# Reading an antibody interface on a helix-turn-helix regulator

The target was a helix-turn-helix transcriptional regulator from Enterococcus cecorum, possibly a single domain of it, and the binder was an antibody Fv. None of these antibodies was made or tested, so every structure and binding outcome here is a computed prediction.

Target sequence: MNGYQKLKELRESKGLSIEEMAKLLGRTPKTYKRIEDGITLITGYNFLKRIKENFPDFDMNELYKS

Starting design: VH: EVQLQQSGAELVKAGASVKLSCPASGLTSGVNLIHWVKQRPEQGLEWIGRIAITLNNIKFDPKFQGKATITADTSSNTAYLQLSSLTSEDTAVYYCAREGSHSLLYWGQGTTLTVSS VL: DIQMTQSSSSFSVSLGDRVTITCKATEDISNYLAWYQQKPGSAPRLLISGASKLQTGVPSRFSGSGSGKDYTLSITSLQTEDVATYYCQQSRKLPTTFGGGTKLEIK

Co-folded model of the target and the binder:
């Protein structure tokens, strides 16, 4: 289990497309998909801030569990 | 503070339609996922559907196909539930609720709909 | 669709009791499970998200546990204000679904 899997589960549970989620989190669809697929690390203050803003009760610690 | 100020009680004749509103206030920037939940008298909670207002992305339970329509006005952050061809089975309290990540975090007070024959 | 079953529709309870309410899913819901409290005439109130995360302002006598398909809401030392109906909800897949509810009544 890893943080990018939790992010994918979040998106899918809400029925959101890669494009829609990328828009909400301030990334291009390509970059967001690379994050969700575990190719690019989940980093960057603005990305994490947007997760908090869009999903305020999401446990941010889930992103860093291995 | 997030508040969902639902429209007032409705008494409507069978066969008619009704449109219930859920204006939301205190929302911050970001996606606003507003859900509609039905509760018949002395019964449990039943999910109707939800709208992601800023995306105009609508999902609903197929059981409500042809009965329920969910829309929104993004300028006023208001979600709407329209119910058509009303019958006594539609007599219920209808709640709107704002979702957090995986839970309905803020709830409106509910709108009571009574369908008369 | 994922069905949610709560084992009892009602319990007769006494103040100070430890109460356990269970909720079973037809599929693994990976802790995408919430618990709500509803008092007569009021909207439901979120108590627990993510199977075990207690919401701000909810008394610590409430706790949630479980995994996979089987989840539990526990109330230790039942108080008068805890008399209500309790619902579980899965949010793993759309359509999101509620359990049938468990009503607590004072003997």
């Amino acid at each position: 289990m890893n943080g990018y899997q939790k992010l994918k589960e979040l998106r899918e549970s809400k029925g959101l497309s890669i494009e829609e989620m990328a828009k909400l989190l301030g990334r291009t669809p390509k970059t967001y998909k690379r994050i969700e697929d575990g190719i690019t690390l989940i980093t960057g203050y603005n990305f994490l801030k947007r997760i908090k803003e869009n999903f305020p009760d999401f446990d941010m610690n889930e992103l860093y569990k291995s | 503070e997030v508040q969902l100020q639902q429209s007032g009680a409705e008494l409507v004749k069978a066969g008619a339609s009704v449109k219930l509103s859920c204006p939301a206030s205190g929302l911050t920037s970001g996606v606003n996922l507003i859900h509609w939940v039905k509760q018949r008298p002395e019964q449990g909670l039943e999910w109707i559907g939800r709208i992601a207002i800023t995306l105009n992305n609508i999902k609903f339970d197929p059981k409500f196909q042809g009965k329920a329509t969910i829309t929104a006005d993004t300028s006023s952050n208001t979600a709407y539930l329209q119910l058509s061809s009303l019958t006594s089975e539609d007599t219920a309290v209808y709640y709107c609720a704002r979702e957090g990540s995986h839970s309905l975090l803020y709830w409106g007070q509910g709108t009571t709909l009574t369908v008369s024959s | 669709d994922i069905q949610m079953t709560q084992s009892s529709s009602s319990f007769s309870v006494s103040l100070g009791d430890r109460v356990t309410i269970t909720c079973k899913a037809t599929e693994d819901i990976s802790n995408y499970l919430a618990w709500y409290q509803q008092k007569p005439g009021s909207a439901p109130r979120l108590l627990i998200s993510g199977a075990s995360k207690l919401q701000t302002g909810v008394p610590s006598r409430f706790s949630g546990s479980g995994s996979g398909k089987d989840y539990t809401l526990s109330i230790t030392s039942l108080q008068t204000e805890d008399v209500a109906t309790y619902y579980c909800q899965q949010s793993r897949k759309l359509p999101t679904t509620f359990g049938g509810g468990t009503k607590l009544e004072i003997k």

Residues are numbered sequentially along each chain, without an antibody numbering scheme.

The starting design sat mostly on its heavy chain. Heavy-chain E99 formed a salt bridge with target K14, heavy-chain L33 packed against that lysine, and heavy-chain R50 hydrogen-bonded to its backbone. In CDR-H3, heavy-chain S101 and S103 bonded to target D57. Heavy-chain L55 and N57 met target E20, while heavy-chain V31 rested on target L24, N54 and F55. Light-chain Y32 bonded to target E9, and light-chain K53 to the backbone of target D57.

Each mutant was built on, and compared with, the best design so far, called the baseline.

## 1. Heavy-chain S29E, N57I and S101I

Think of this trio as a large downgrade to predicted binding. Heavy-chain N57 had hydrogen-bonded to target E20 and heavy-chain S101 to target D57, while heavy-chain S29 only grazed target E53. Isoleucine's side chain cannot make such bonds, a plausible cause, but the mutant had no reliable pose to inspect. The baseline stayed.

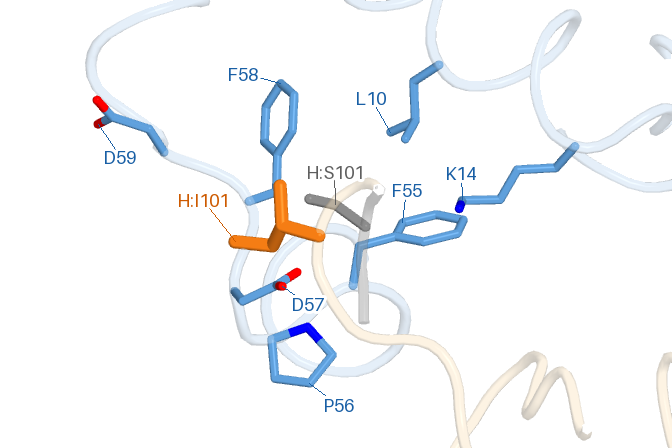
Heavy-chain S101I laid onto the earlier pose near target K14, D57 and F58, with the old side chain gray, the new one orange and target residues blue. These views use one predicted model apiece and draw its polar contacts as dashes; the description keeps to bonds found in a majority of the models.

## 2. Heavy-chain V31T and light-chain R92E

Set against the baseline, this mutant's predicted binding was about the same. In CDR-H1, heavy-chain T31 kept valine's packing on target L24 and its backbone bond to target N54, but no longer packed on target N54 or F55. Light-chain position 92 only brushed target S13 with either charge, which may explain why the reversal was tolerated. Neither substitution was kept.

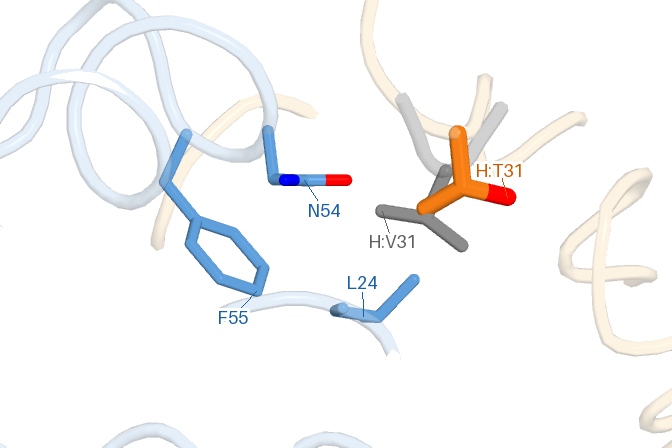
Heavy-chain V31T beside target L24, N54 and F55.

## 3. Heavy-chain S29E, G100A and H102T

Predicted affinity after these substitutions stood roughly level with the baseline's. Heavy-chain E29 put a negative charge near target E53, heavy-chain A100 lost glycine's backbone bond to target K14, and heavy-chain T102 gave up histidine's packing on target L10. Light-chain Y32 gained packing on target S13, but the contacts did not clearly explain why the losses cost so little. The baseline was unchanged.

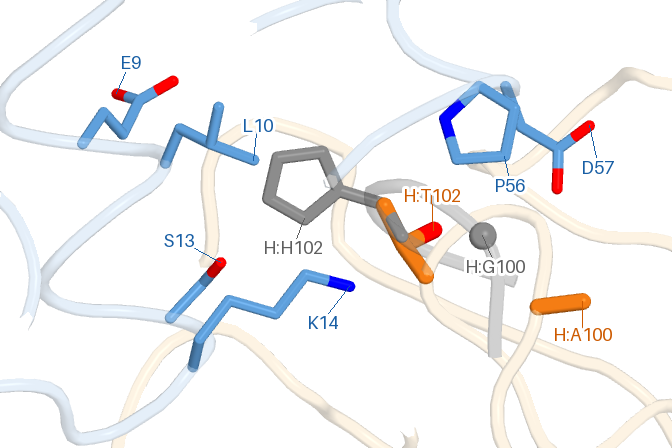
Heavy-chain H102T and G100A near target L10, K14 and D57.

## 4. Heavy-chain N57Y and S101W

Here the pair sharply lowered predicted binding. The small polar side chains that had bonded to target E20 and D57 became large aromatic ones, and no dependable pose emerged. Crowding was a reasonable suspicion, especially where heavy-chain S101 had nestled against target D57 and F58, though either substitution could have been responsible. Both were dropped.

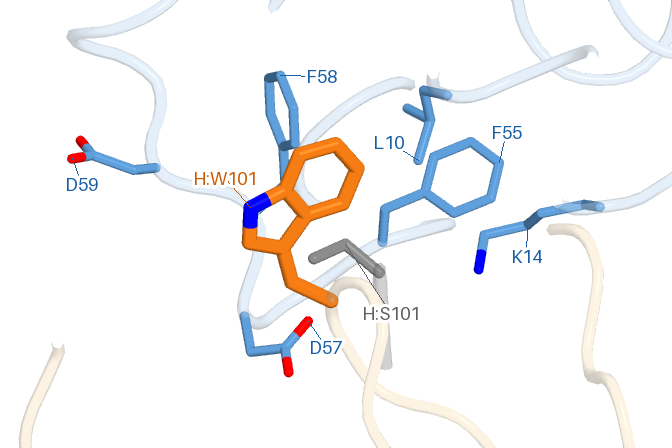
Heavy-chain S101W laid onto the earlier pose among target K14, F55, D57 and F58.

## 5. Heavy-chain G30H and G100L

Think of these two as a major setback for modelled binding. Heavy-chain G30 had lain at the edge of target N54, and heavy-chain G100 had bonded through its backbone to target K14. The mutant could not be placed with confidence. Since alanine had been tolerated at heavy-chain position 100, leucine may have exceeded the available room, although the histidine could also have contributed. Neither was retained.

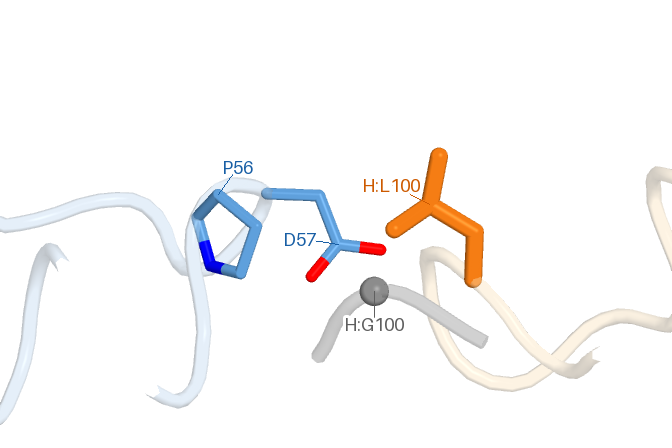
Heavy-chain G100L beside target P56 and D57.

## 6. Heavy-chain L55Y with light-chain R92I and L94T

Compared with the baseline, this mutant's predicted binding was far inferior. Heavy-chain L55 had packed on target E20 and L24. The two CDR-L3 residues had made only glancing contact, light-chain R92 with target S13 and light-chain L94 with target S13, K14 and G15. With no trustworthy new pose, the contacts left the drop unexplained. The baseline held.

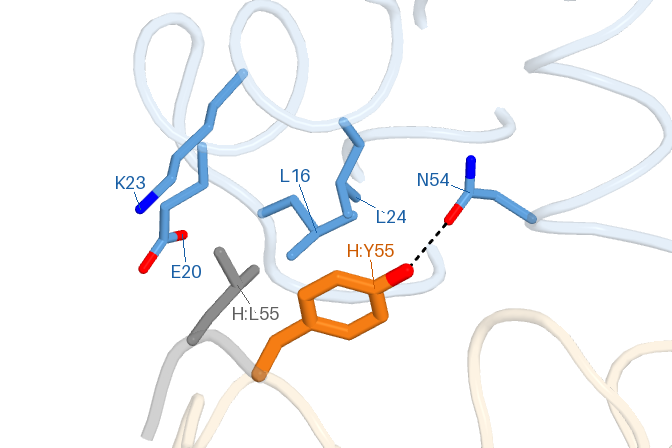
Heavy-chain L55Y near target E20, K23 and L24.

## 7. Heavy-chain S29H and V31S with light-chain L94Y

Predicted affinity after these substitutions fell below the baseline's. Heavy-chain H29 still only skimmed target E53. Heavy-chain S31 kept the same contacts that threonine had, light-chain Y94 gained packing on target K14, and heavy-chain G100 lost its bond to that lysine. New contacts also appeared with target K23, E53 and P56, so the contacts offered no clear reason for the decline. The mutant was set aside.

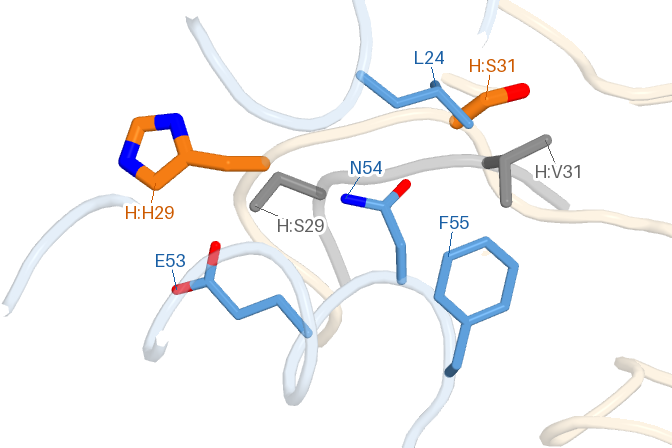
Heavy-chain V31S and S29H near target L24, E53, N54 and F55.

## 8. Heavy-chain N57H and light-chain L94Q

Here the pair raised predicted binding. Heavy-chain H57 preserved asparagine's hydrogen bond and packing with target E20. Light-chain Q94 turned a glancing contact into a bond to the backbone of target K14 and packing on target G15, which suited an amide facing exposed backbone. The pose also shifted, bringing light-chain R92 against target E9, so the gain could not be assigned to one substitution. Both entered the baseline.

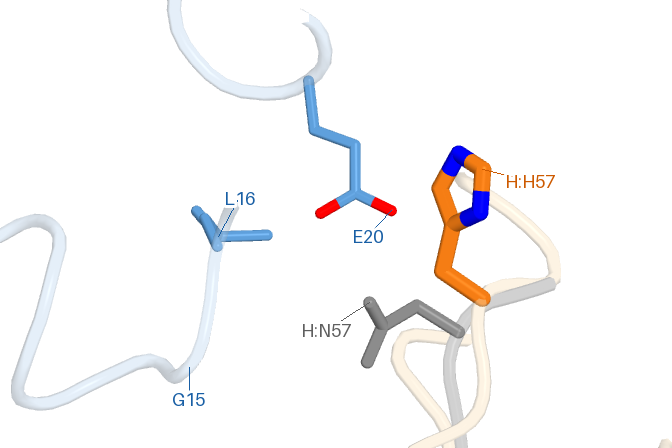
Heavy-chain N57H beside target G15, L16 and E20.

## 9. Heavy-chain R50W and E99Y

Think of this pair as a severe blow to predicted binding. Heavy-chain R50 had bonded to the backbone of target K14 and G15, while heavy-chain E99 paired with the charge of target K14. With aromatic rings at both positions, no convincing pose was found. The likely lesson was that this lysine and its loop needed their polar partners. The baseline remained.

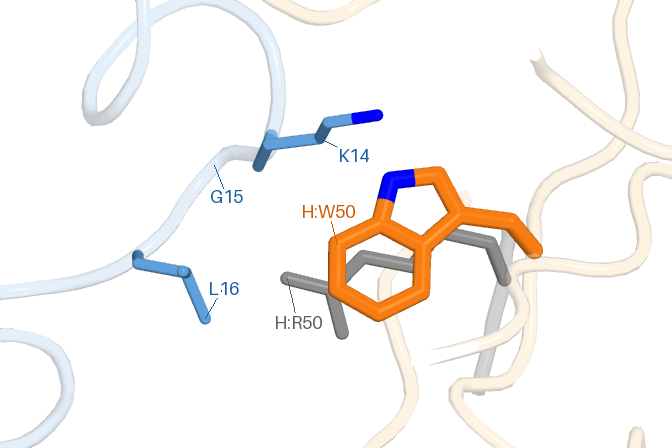
Heavy-chain R50W near target K14, G15 and L16.

## 10. Heavy-chain H57S and S101G

Measured against the baseline in the model, this mutant's binding was superior. Heavy-chain S57 gave up packing on target E20 but kept the hydrogen bond, suggesting that the bond mattered more. Heavy-chain S101 had been barely reaching target D57 in the baseline, whereas glycine bonded through its backbone to both target K14 and D57. Losing the side chain may have let the loop settle closer. Both substitutions were carried forward.

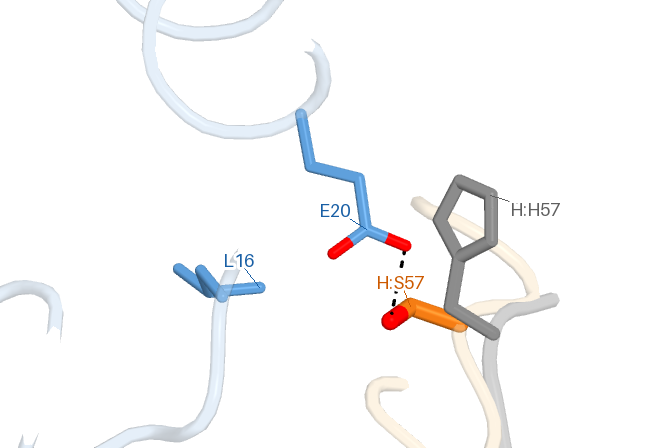
Heavy-chain H57S beside target L16 and E20.

## 11. Heavy-chain T54I with light-chain S30R and Q94L

Predicted affinity after these substitutions rose above the baseline's. In CDR-L1, light-chain S30 had hardly reached target E9, but the longer, positive arginine formed a salt bridge with it and packed on target M1 and E9. Light-chain position 94 returned to leucine, trading its backbone bond for packing on target K14. Heavy-chain position 54 had no lasting contact before or after.

The pose shifted again: heavy-chain V31 lost its hold on target L24, N54 and F55, while heavy-chain R98 gained a bond to the backbone of target E53. The salt bridge was an attractive explanation, but it was not isolated. All three joined the baseline.

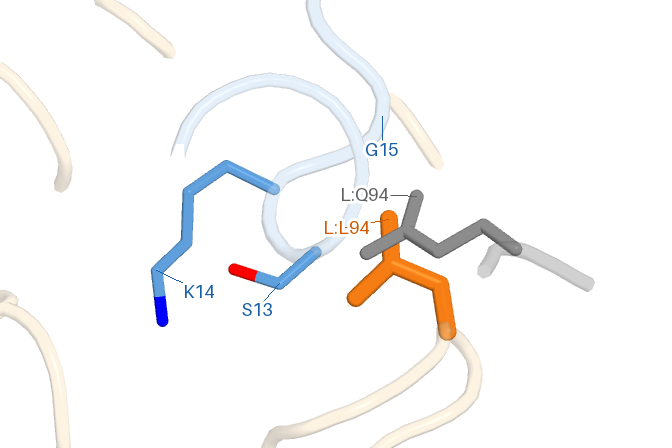
Light-chain Q94L beside target S13, K14 and G15.

## 12. Heavy-chain G100F and H102M with light-chain R30L

Here the trio greatly lowered predicted binding. Heavy-chain F100 packed on target D57 but lost the backbone-to-backbone bond glycine had made there. Heavy-chain M102 lost both histidine's backbone bond to target D57 and its packing on target F58. Light-chain L30 still touched target E9 but could not form a salt bridge. Hydrophobic contact seemed a poor exchange for these polar interactions, and none of the three was kept.

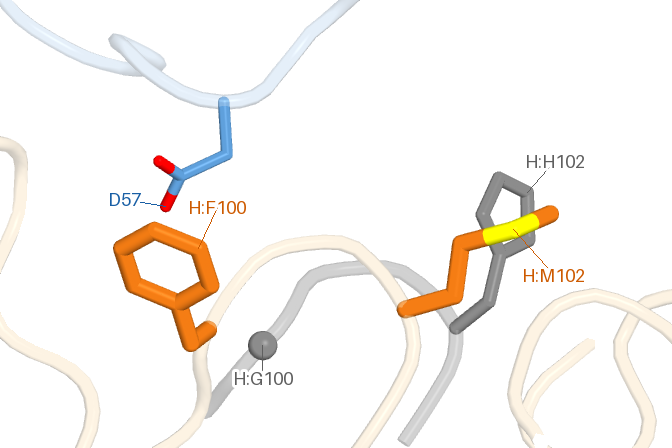
Heavy-chain G100F and H102M near target D57, with the old binder laid onto the new pose.

## 13. Heavy-chain G100H with light-chain R30N and S49R

Think of this set as a steep downgrade to expected binding. Heavy-chain H100 lost the backbone bond to target D57, and light-chain N30 reduced the salt bridge with target E9 to a hydrogen bond. In the framework, light-chain R49 replaced serine's packing on target D57 with a salt bridge, which evidently did not rescue the mutant. Heavy-chain L33 and K59 also came away from target K14 and G15. The baseline stayed.

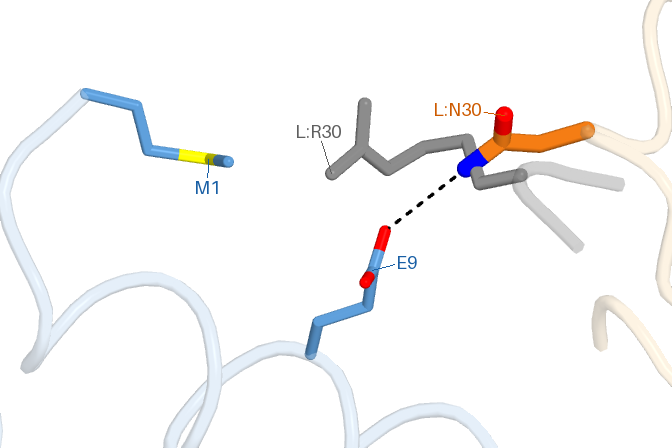
Light-chain R30N beside target M1 and E9.

## 14. Heavy-chain L55Y and H102K

Set beside the baseline, this mutant's predicted binding was essentially indistinguishable. Heavy-chain Y55 kept leucine's packing on target E20 and K23 but lost target L24. Heavy-chain K102 preserved histidine's contacts with target D57 and F58 and added a salt bridge to target E62. Gain and loss may have cancelled, or both may have been minor. Tyrosine was thus tolerable here, despite its presence in mutant 6. Neither substitution was adopted.

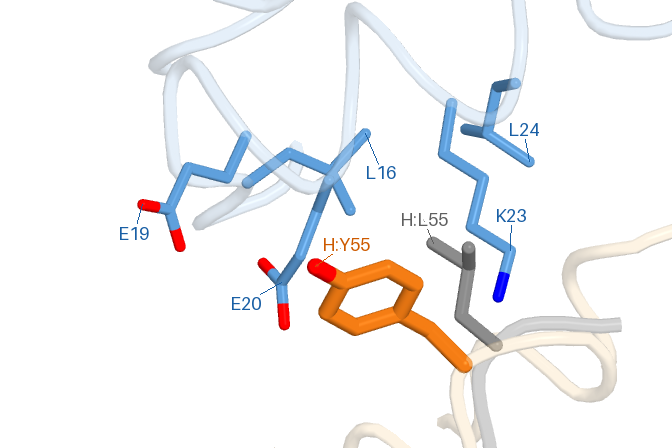
Heavy-chain L55Y near target E20, K23 and L24.

## 15. Heavy-chain R50K and E99Q

Predicted affinity after this pair stood far below the baseline's, and no reliable pose was obtained. Lysine kept the charge of heavy-chain R50 but lacked the branched guanidinium group suited to bonding the backbone of both target K14 and G15. Glutamine kept the shape of heavy-chain E99 but lacked the charge for its salt bridge with target K14. At least one of these features was probably essential, and the baseline kept both.

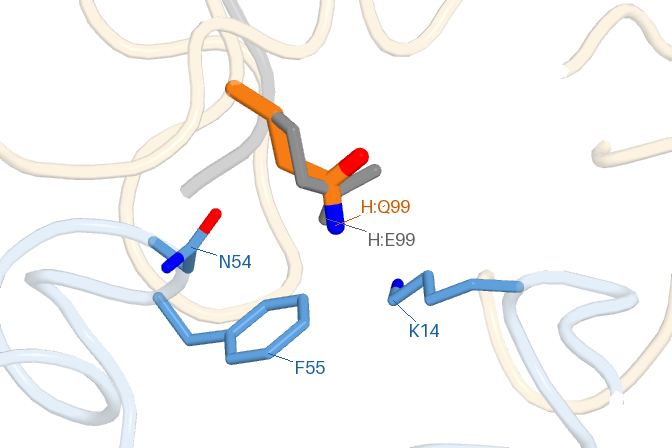
Heavy-chain E99Q laid onto the earlier pose near target K14, N54 and F55.

## 16. Light-chain S49R and R92S

Here the two substitutions markedly lowered predicted binding. Light-chain R49 made no stable contact, where serine had packed on target D57. Light-chain S92 lost arginine's salt bridge and packing with target E9, and light-chain R30 also stopped packing there. Light-chain R92 had been peripheral in mutant 2, but the pose had since moved, plausibly making it more important. Both substitutions were discarded.

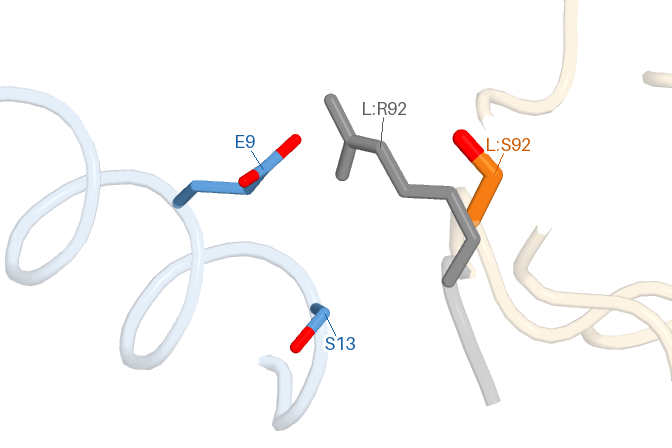
Light-chain R92S near target E9 and S13.

## The final design

Mutant 11 was the best overall, with a confidently modelled interface and far better predicted binding than the start. It carried heavy-chain T54I, N57S and S101G and light-chain S30R, with light-chain position 94 back at its original leucine.

Final design: VH: EVQLQQSGAELVKAGASVKLSCPASGLTSGVNLIHWVKQRPEQGLEWIGRIAIILNSIKFDPKFQGKATITADTSSNTAYLQLSSLTSEDTAVYYCAREGGHSLLYWGQGTTLTVSS VL: DIQMTQSSSSFSVSLGDRVTITCKATEDIRNYLAWYQQKPGSAPRLLISGASKLQTGVPSRFSGSGSGKDYTLSITSLQTEDVATYYCQQSRKLPTTFGGGTKLEIK

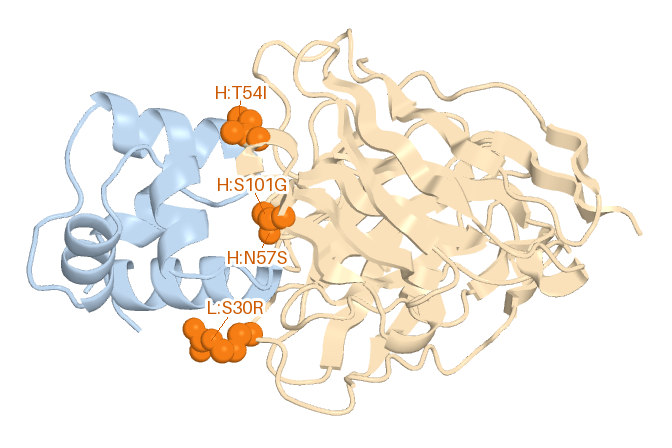
The whole final complex, with the target pale blue, the binder pale orange and the side chains that differ from the start as orange spheres.

## What this target wants

The predictions favored an interface built around target K14, D57 and E9, though substitutions always came in groups, so individual roles remain inferences. Target K14 was best served by an acid at heavy-chain 99, an arginine at heavy-chain 50 to bind its backbone, and leucines at heavy-chain 33 and light-chain 94 for packing.

At the loop around target D57, the predictions favored glycines at heavy-chain 100 and 101, histidine or lysine at heavy-chain 102, and serine at heavy-chain 103. Target E9 suited arginines at light-chain 30 and 92, alongside light-chain Y32. Target E20 suited a modest hydrogen-bond donor such as serine at heavy-chain 57, with leucine or tyrosine packing at heavy-chain 55.

The predictions disfavored mutants with bulky residues at heavy-chain 100 or 101, isoleucine or tyrosine at heavy-chain 57, or arginine at light-chain 49. They also argued against removing the arginines once they were paired with target E9, and against replacing heavy-chain R50 and E99 together, even conservatively.